The starting design was an 80-residue minibinder that laid its first two helices against a mostly helical surface of a short-chain dehydrogenase from Pseudomonas. All structures and effects on binding described here came from computational prediction, and none from laboratory measurement.

The target sequence, possibly a single domain of the protein, was: MTDRIALTSNESSNPTLFIDTRAPLDELHASAAYRILAVTQLMESLSHMDTCDADATDLTQIAHASAILLRDGCDLLDVLGRRIRGSQYLS

The starting binder sequence was: SIELMIIAIKKHAEALQKMIAFRILLIESGQGFDEDIKLLKSALQEQIERVINFIKDDENEEIKELLELYKRMKEEVKNL

Predicted structure:
């Protein structure tokens, strides 16, 4: 595995955000969990609000932020999993 | 450890389930723009498919259960 992998949330051909693939496993886990939990908590807060009164622009921003956070979280999960299994070891 | 991976995948599944519920709320309430409803569908499908592909060949029983959960979410998102 390379020393770092670009986040897939980079929308340009010049990526600026990377995952340190050699970070401790617990740090990779914590980084993934932090982003994933943020989405969970945001959705829980929205479920307690009357969305009929929400501005459509605010809902757009929430949708975009949630998509970015989940994509980054999934990128970190992929690195974590590959570290645990190794690309050359199957079962 | 495999335990860390299982915990992280479970948290990811919970977040996806809540995003599915939010997307359904937008559709049923009429409050979301079509572009946002499509964005959420694409994001959900991408995230679900990535994890399915990641765990589909794993022999761990907890991971096999997670695979089935993700397959159910895949069908749920497809139908809405």
């Amino acid at each position: 595995m390379t020393d770092r992998i670009a986040l897939t949330s980079n929308e340009s051909s010049n990526p600026t955000l990377f995952i340190d693939t050699r970070a401790p496993l617990d740090e990779l886990h914590a980084s993934a969990a932090y982003r994933i939990l943020a989405v969970t908590q945001l959705m829980e807060s929205l479920s307690h609000m009357d969305t009929c009164d929400a501005d459509a622009t605010d809902l757009t921003q929430i949708a975009h932020a949630s998509a970015i956070l989940l994509r980054d979280g999934c990128d970190l999960l992929d690195v974590l999993g590959r570290r645990i299994r190794g690309s050359q070891y199957l079962s | 450890s495999i335990e860390l991976m299982i915990i992280a995948i479970k948290k990811h599944a919970e977040a996806l389930q809540k995003m599915i519920a939010f997307r359904i709320l937008l559709i049923e309430s009429g409050q979301g723009f079509d572009e946002d409803i499509k964005l959420l569908k694409s994001a959900l499908q991408e995230q679900i498919e990535r994890v399915i592909n990641f765990i589909k060949d794993d022999e761990n029983e907890e991971i096999k259960e997670l695979l089935e959960l993700y397959k159910r979410m895949k069908e749920e998102v497809k139908n809405l």

On the binder's first helix, Leu16, Met19 and Phe22 covered a hydrophobic strip that included target Met43, Leu46 and Leu70. Binder Lys18, Glu46, Arg50 and Asp58 formed salt bridges with target Glu44, Arg71, Asp75 and Arg85, respectively. Each candidate was compared with the baseline, the best design up to that point, and only improvements were carried forward.

## Candidate 1: A8V

With A8V introduced, predicted affinity held steady. Ala8, on the binder's first helix, had rested against target Leu77. The valine variant could not be placed reliably, so how the larger side chain was accommodated remained unclear.

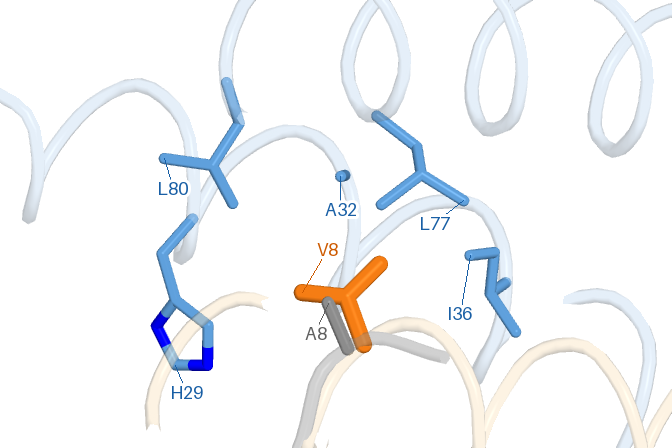
A8V near target His29, Ala32, Ile36, Leu77 and Leu80, with the old side chain gray, the new one orange and target residues blue. In every panel, a dashed line is a polar contact in that particular model; only those that persist from model to model count as bonds in the text.

## Candidate 2: K11S

Computed affinity following K11S was maintained. Binder Lys11 had lain against target Ala33, whereas serine only grazed target Ile36 and Thr40, and binder Leu26 lost contact with target Leu59. The long side chain and its charge appeared dispensable.

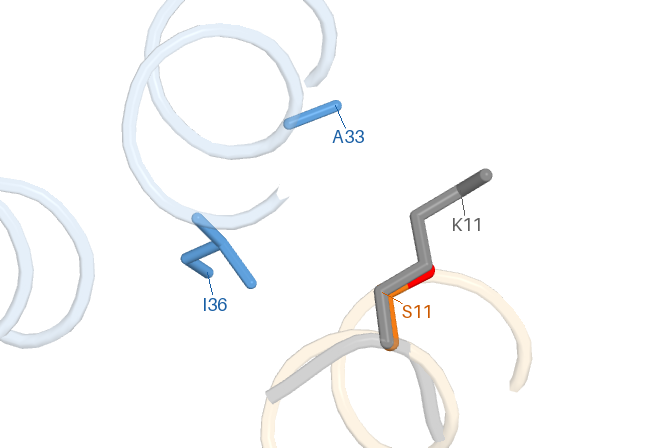
K11S beside target Ala33 and Ile36.

## Candidate 3: D58Y

Introducing D58Y decreased predicted affinity. Asp58, in the loop after the binder's second helix, had paired with target Arg85. A neutral tyrosine cannot form that salt bridge, a plausible cause of the decline, although the variant's pose was uncertain.

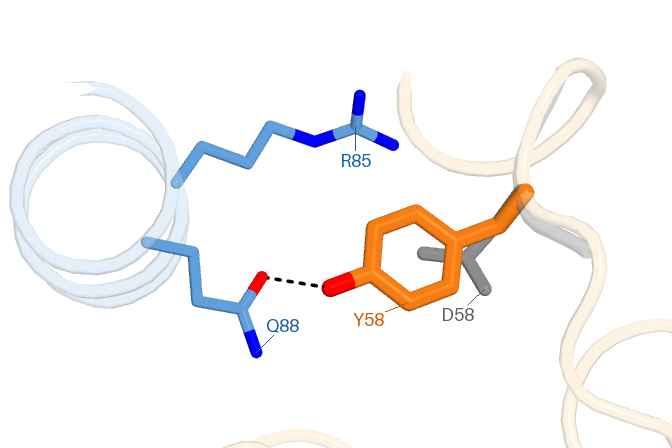
D58Y with target Arg85 and Gln88.

## Candidate 4: A15V

The A15V change worsened modelled binding. Ala15 sat midway along the binder's first helix, lightly touching target Ile36, Val39, Thr40 and Leu70. No dependable pose emerged for valine, but its branched side chain may have crowded a spot where the two backbones ran close together.

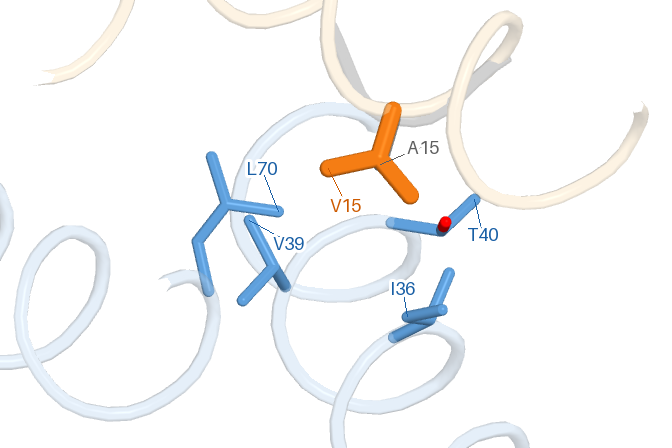
A15V among target Ile36, Val39, Thr40 and Leu70.

## Candidate 5: K11R

The K11R variant was predicted to bind about as well as the baseline. Arginine kept the positive charge and the contact with target Ala33, while binder His12 reached target Cys74. Together with the serine result, this suggested a tolerant position.

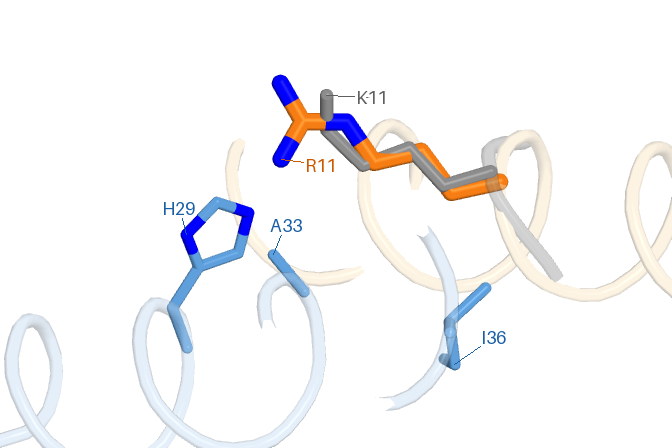
K11R alongside target His29, Ala33 and Ile36.

## Candidate 6: A15R

With A15R in place, computed affinity fell. A long, charged side chain replaced the methyl group that had faced target Ile36, Val39 and Leu70. The model gave no reliable arrangement, but the losses with both valine and arginine implied limited room.

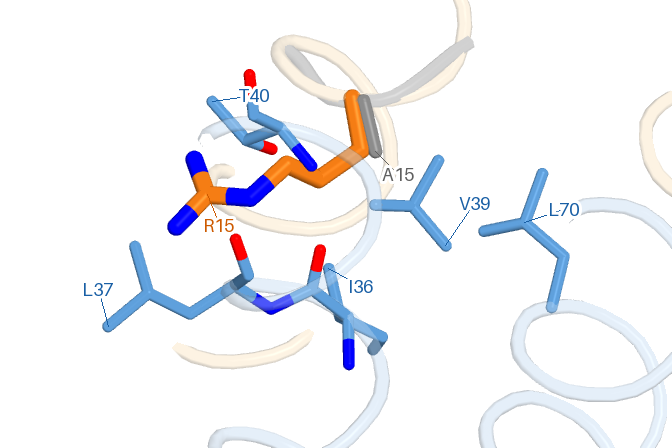
A15R laid onto the earlier design's pose, with target Ile36, Leu37, Val39, Thr40 and Leu70.

## Candidate 7: I55V

Predicted affinity after I55V stayed level with the baseline. At this position on the binder's second helix, both isoleucine and valine merely brushed target Arg85. Binder Gln31 gained a hydrogen bond to the backbone of target Cys52, without evident benefit.

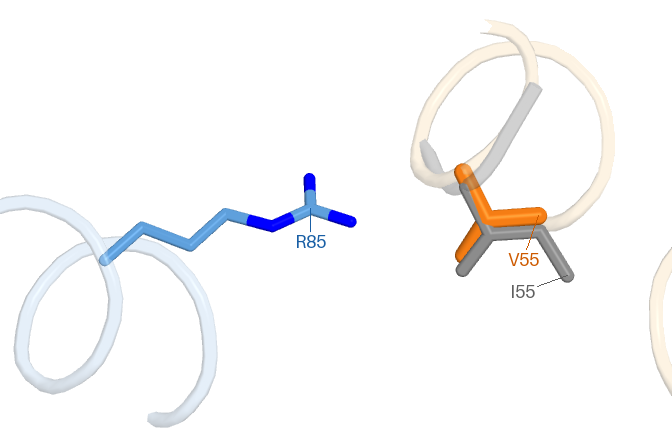
I55V next to target Arg85.

## Candidate 8: D58S

Introducing D58S lowered modelled affinity. Serine remained small and polar but lacked the charge that had paired with target Arg85. Its pose was unresolved, yet the shared outcome with tyrosine pointed to the missing carboxylate more than to side-chain bulk.

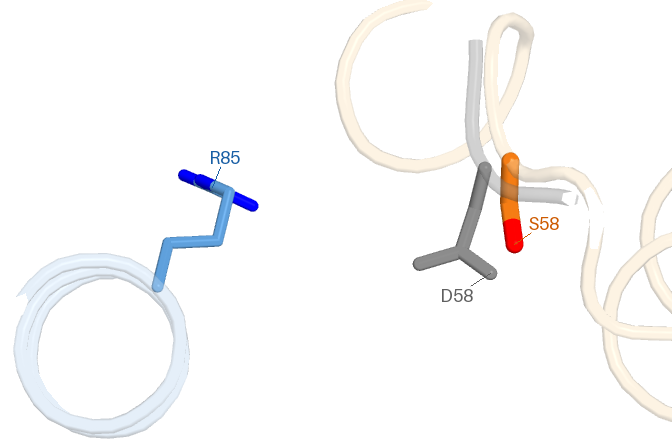
D58S beside target Arg85.

## Candidate 9: M19Y

The M19Y change weakened predicted binding. Binder Met19 had nestled among target Val39, Met43, Ser66 and Leu70 at the centre of the interface. Tyrosine could not be positioned with confidence; its rigid ring and hydroxyl may have suited this largely nonpolar site less well than flexible methionine.

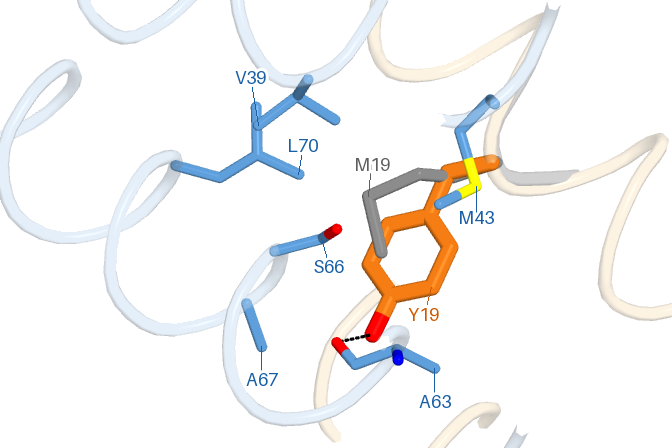
M19Y among target Val39, Met43, Ala63, Ser66, Ala67 and Leu70.

## Candidate 10: F54M

The F54M variant was predicted to bind better and became the baseline. Phe54, late in the binder's second helix, had leaned on target Gly81 and Arg85. Methionine instead met target Leu77 and Asp78, preserving the backbone hydrogen bond to Arg85. Binder Met5 gained contact with target Ile84, while binder Ala8 and Lys11 eased away from target Leu77 and Ala33. A flexible chain may have fitted this stretch of target helix better than a flat ring.

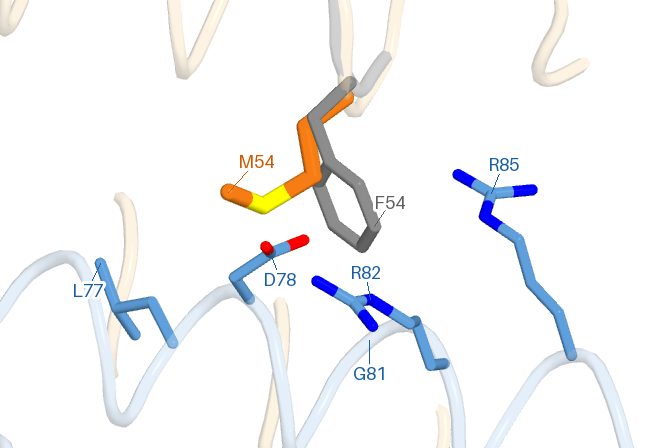
F54M with target Leu77, Asp78, Gly81, Arg82 and Arg85.

## Candidate 11: L4V

With L4V added to the F54M baseline, predicted affinity fell. Leu4, near the start of the binder's first helix, had contacted target Leu25 and His29. The shorter valine may have failed to reach them, though no trustworthy pose was available to confirm this.

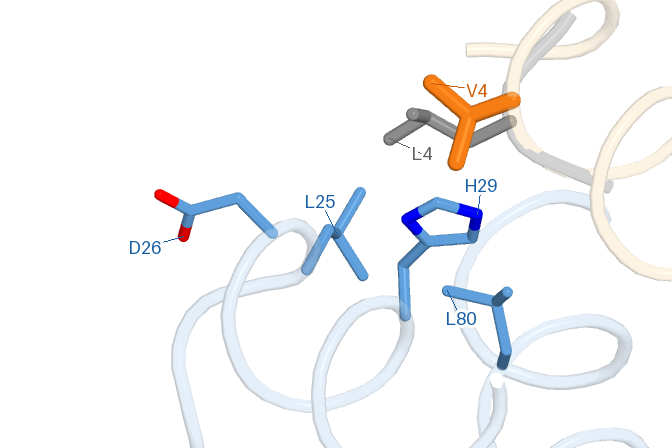
L4V near target Leu25, Asp26, His29 and Leu80.

## Candidate 12: A8P

Computed affinity following A8P decreased. Binder Ala8 only skimmed the target in this baseline, and proline made closer contact with target His29 and Leu77. Despite further gains elsewhere, binder Leu4 lost target Leu25 and His29, and binder Glu14 lost target Thr40. Proline lacks a backbone hydrogen-bond donor and may have distorted the helix in a way that valine, tolerated earlier, did not.

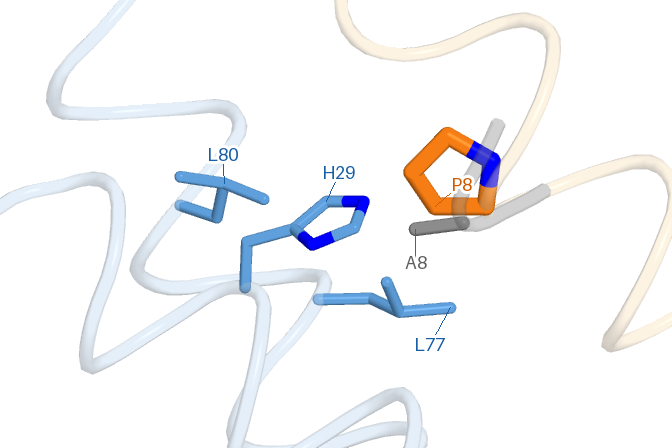
A8P beside target His29, Leu77 and Leu80.

## Candidate 13: I7S

Introducing I7S greatly increased predicted affinity, and the change joined F54M in the baseline. Ile7, on the binder's first helix, had scarcely touched target His29, whereas serine formed a hydrogen bond with it. Binder Ile9 also met target Leu77, and binder Lys11 regained target Ala33. A small hydroxyl group probably suited the polar histidine better than a bulky hydrocarbon, perhaps letting the helix settle more closely.

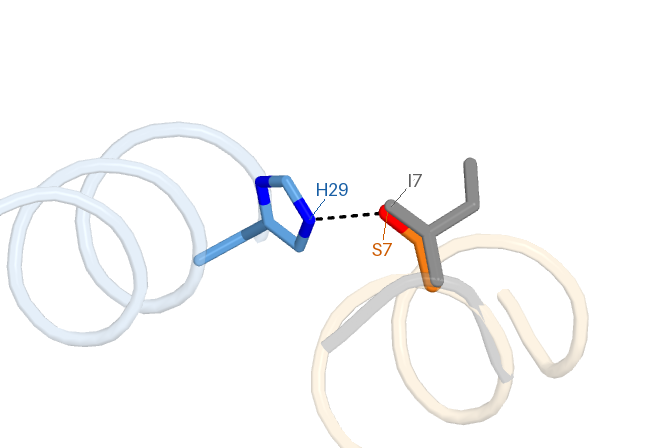
I7S next to target His29.

## Candidate 14: D36V

The D36V change greatly improved modelled binding and was carried forward with I7S/F54M. Asp36, early in the binder's second helix, had touched and hydrogen-bonded to target Thr60. Valine gave up that bond but packed against both target Leu59 and Thr60. Binder Met5, Leu16 and Phe22 gained contacts with target Arg85, Leu70 and Met49, respectively, while binder Lys18 and Met19 lost target Thr40 and Val39. The likely advantage was covering a mostly nonpolar patch without the cost of stripping water from a charge.

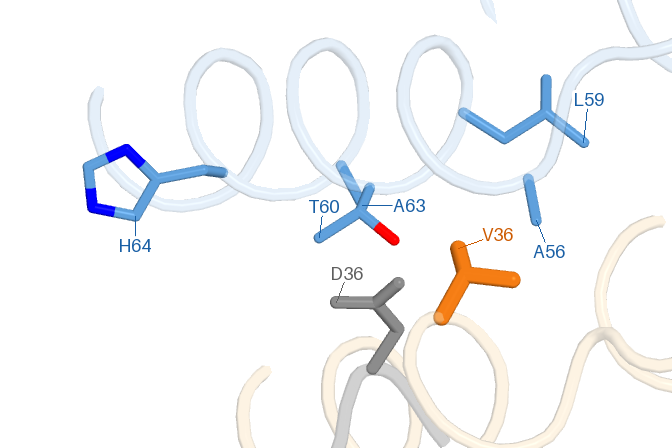
D36V among target Ala56, Leu59, Thr60, Ala63 and His64.

## Candidate 15: L39F

With L39F introduced, computed affinity held steady. Binder Leu39 had lain against target Ala63 and His64, and phenylalanine extended that contact to target Ala67. Binder Glu35 meanwhile parted from target Thr60, possibly offsetting the added coverage.

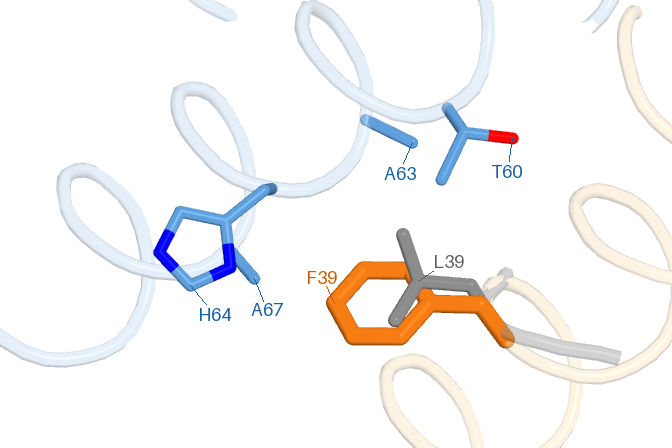
L39F with target Thr60, Ala63, His64 and Ala67.

## Candidate 16: L16M

Predicted affinity following L16M was maintained. Both side chains covered target Leu70, suggesting that either hydrophobic residue sufficed. Binder Gln47 gained a hydrogen bond to that leucine's backbone, while the losses included the salt bridge between binder Arg50 and target Asp78.

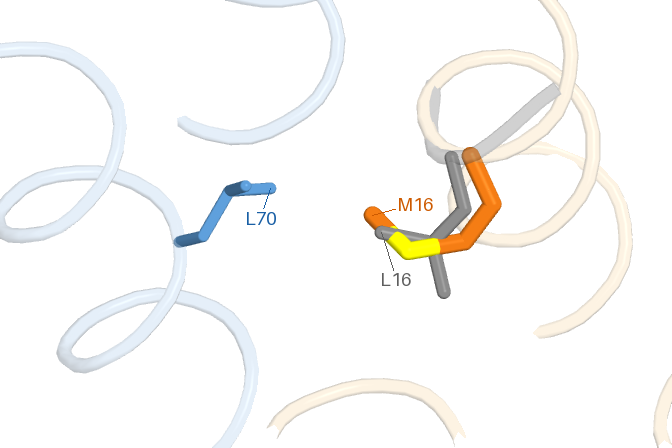
L16M beside target Leu70.

## Candidate 17: F22Y

Introducing F22Y left modelled affinity essentially unchanged. Binder Phe22 had contacted target Met43, Leu46, Met49 and Leu59; tyrosine kept the first two and exchanged the others for target Ser47. Binder Leu26 took up target Leu59, while binder Leu25 and Phe33 lost target Ser47 and Thr51. The hydroxyl seemed simply to redistribute the packing.

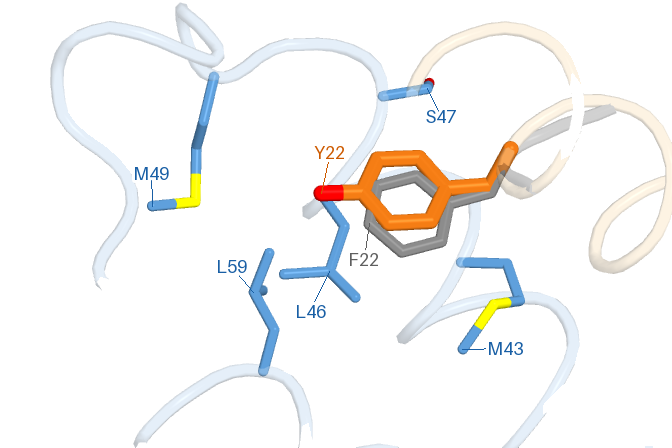
F22Y among target Met43, Leu46, Ser47, Met49 and Leu59.

## The resulting design

The best design overall was I7S/D36V/F54M, which was predicted to bind far better than the start. Its sequence was: SIELMISAIKKHAEALQKMIAFRILLIESGQGFDEVIKLLKSALQEQIERVINMIKDDENEEIKELLELYKRMKEEVKNL

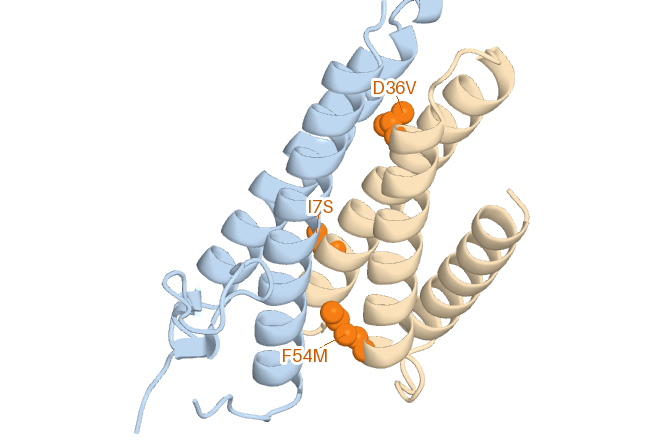
The whole final complex, with the target pale blue, the binder pale orange and the side chains changed by I7S/D36V/F54M as orange spheres.

The predictions favored a hydrophobic centre, with binder Leu16, Met19 and Phe22 covering the strip formed by target Met43, Leu46, Leu59 and Leu70. Around it, they preferred a small hydrogen-bonding residue at binder position 7 facing target His29, a compact nonpolar one at 36 against target Leu59 and Thr60, and a flexible hydrophobic one at 54 over target Leu77. They also favored keeping leucine at binder position 4 and aspartate at 58, opposite target Arg85. Binder Lys18, Glu46 and Arg50 supplied further salt bridges, although their importance was not tested.

Binder positions 11, 16, 22, 39 and 55 tolerated the alternatives tried without gain, so an extra contact alone did not ensure improvement. The predictions argued against enlarging binder Ala15, placing tyrosine at 19, putting proline into the helix at 8, shortening Leu4 or removing the charge of Asp58.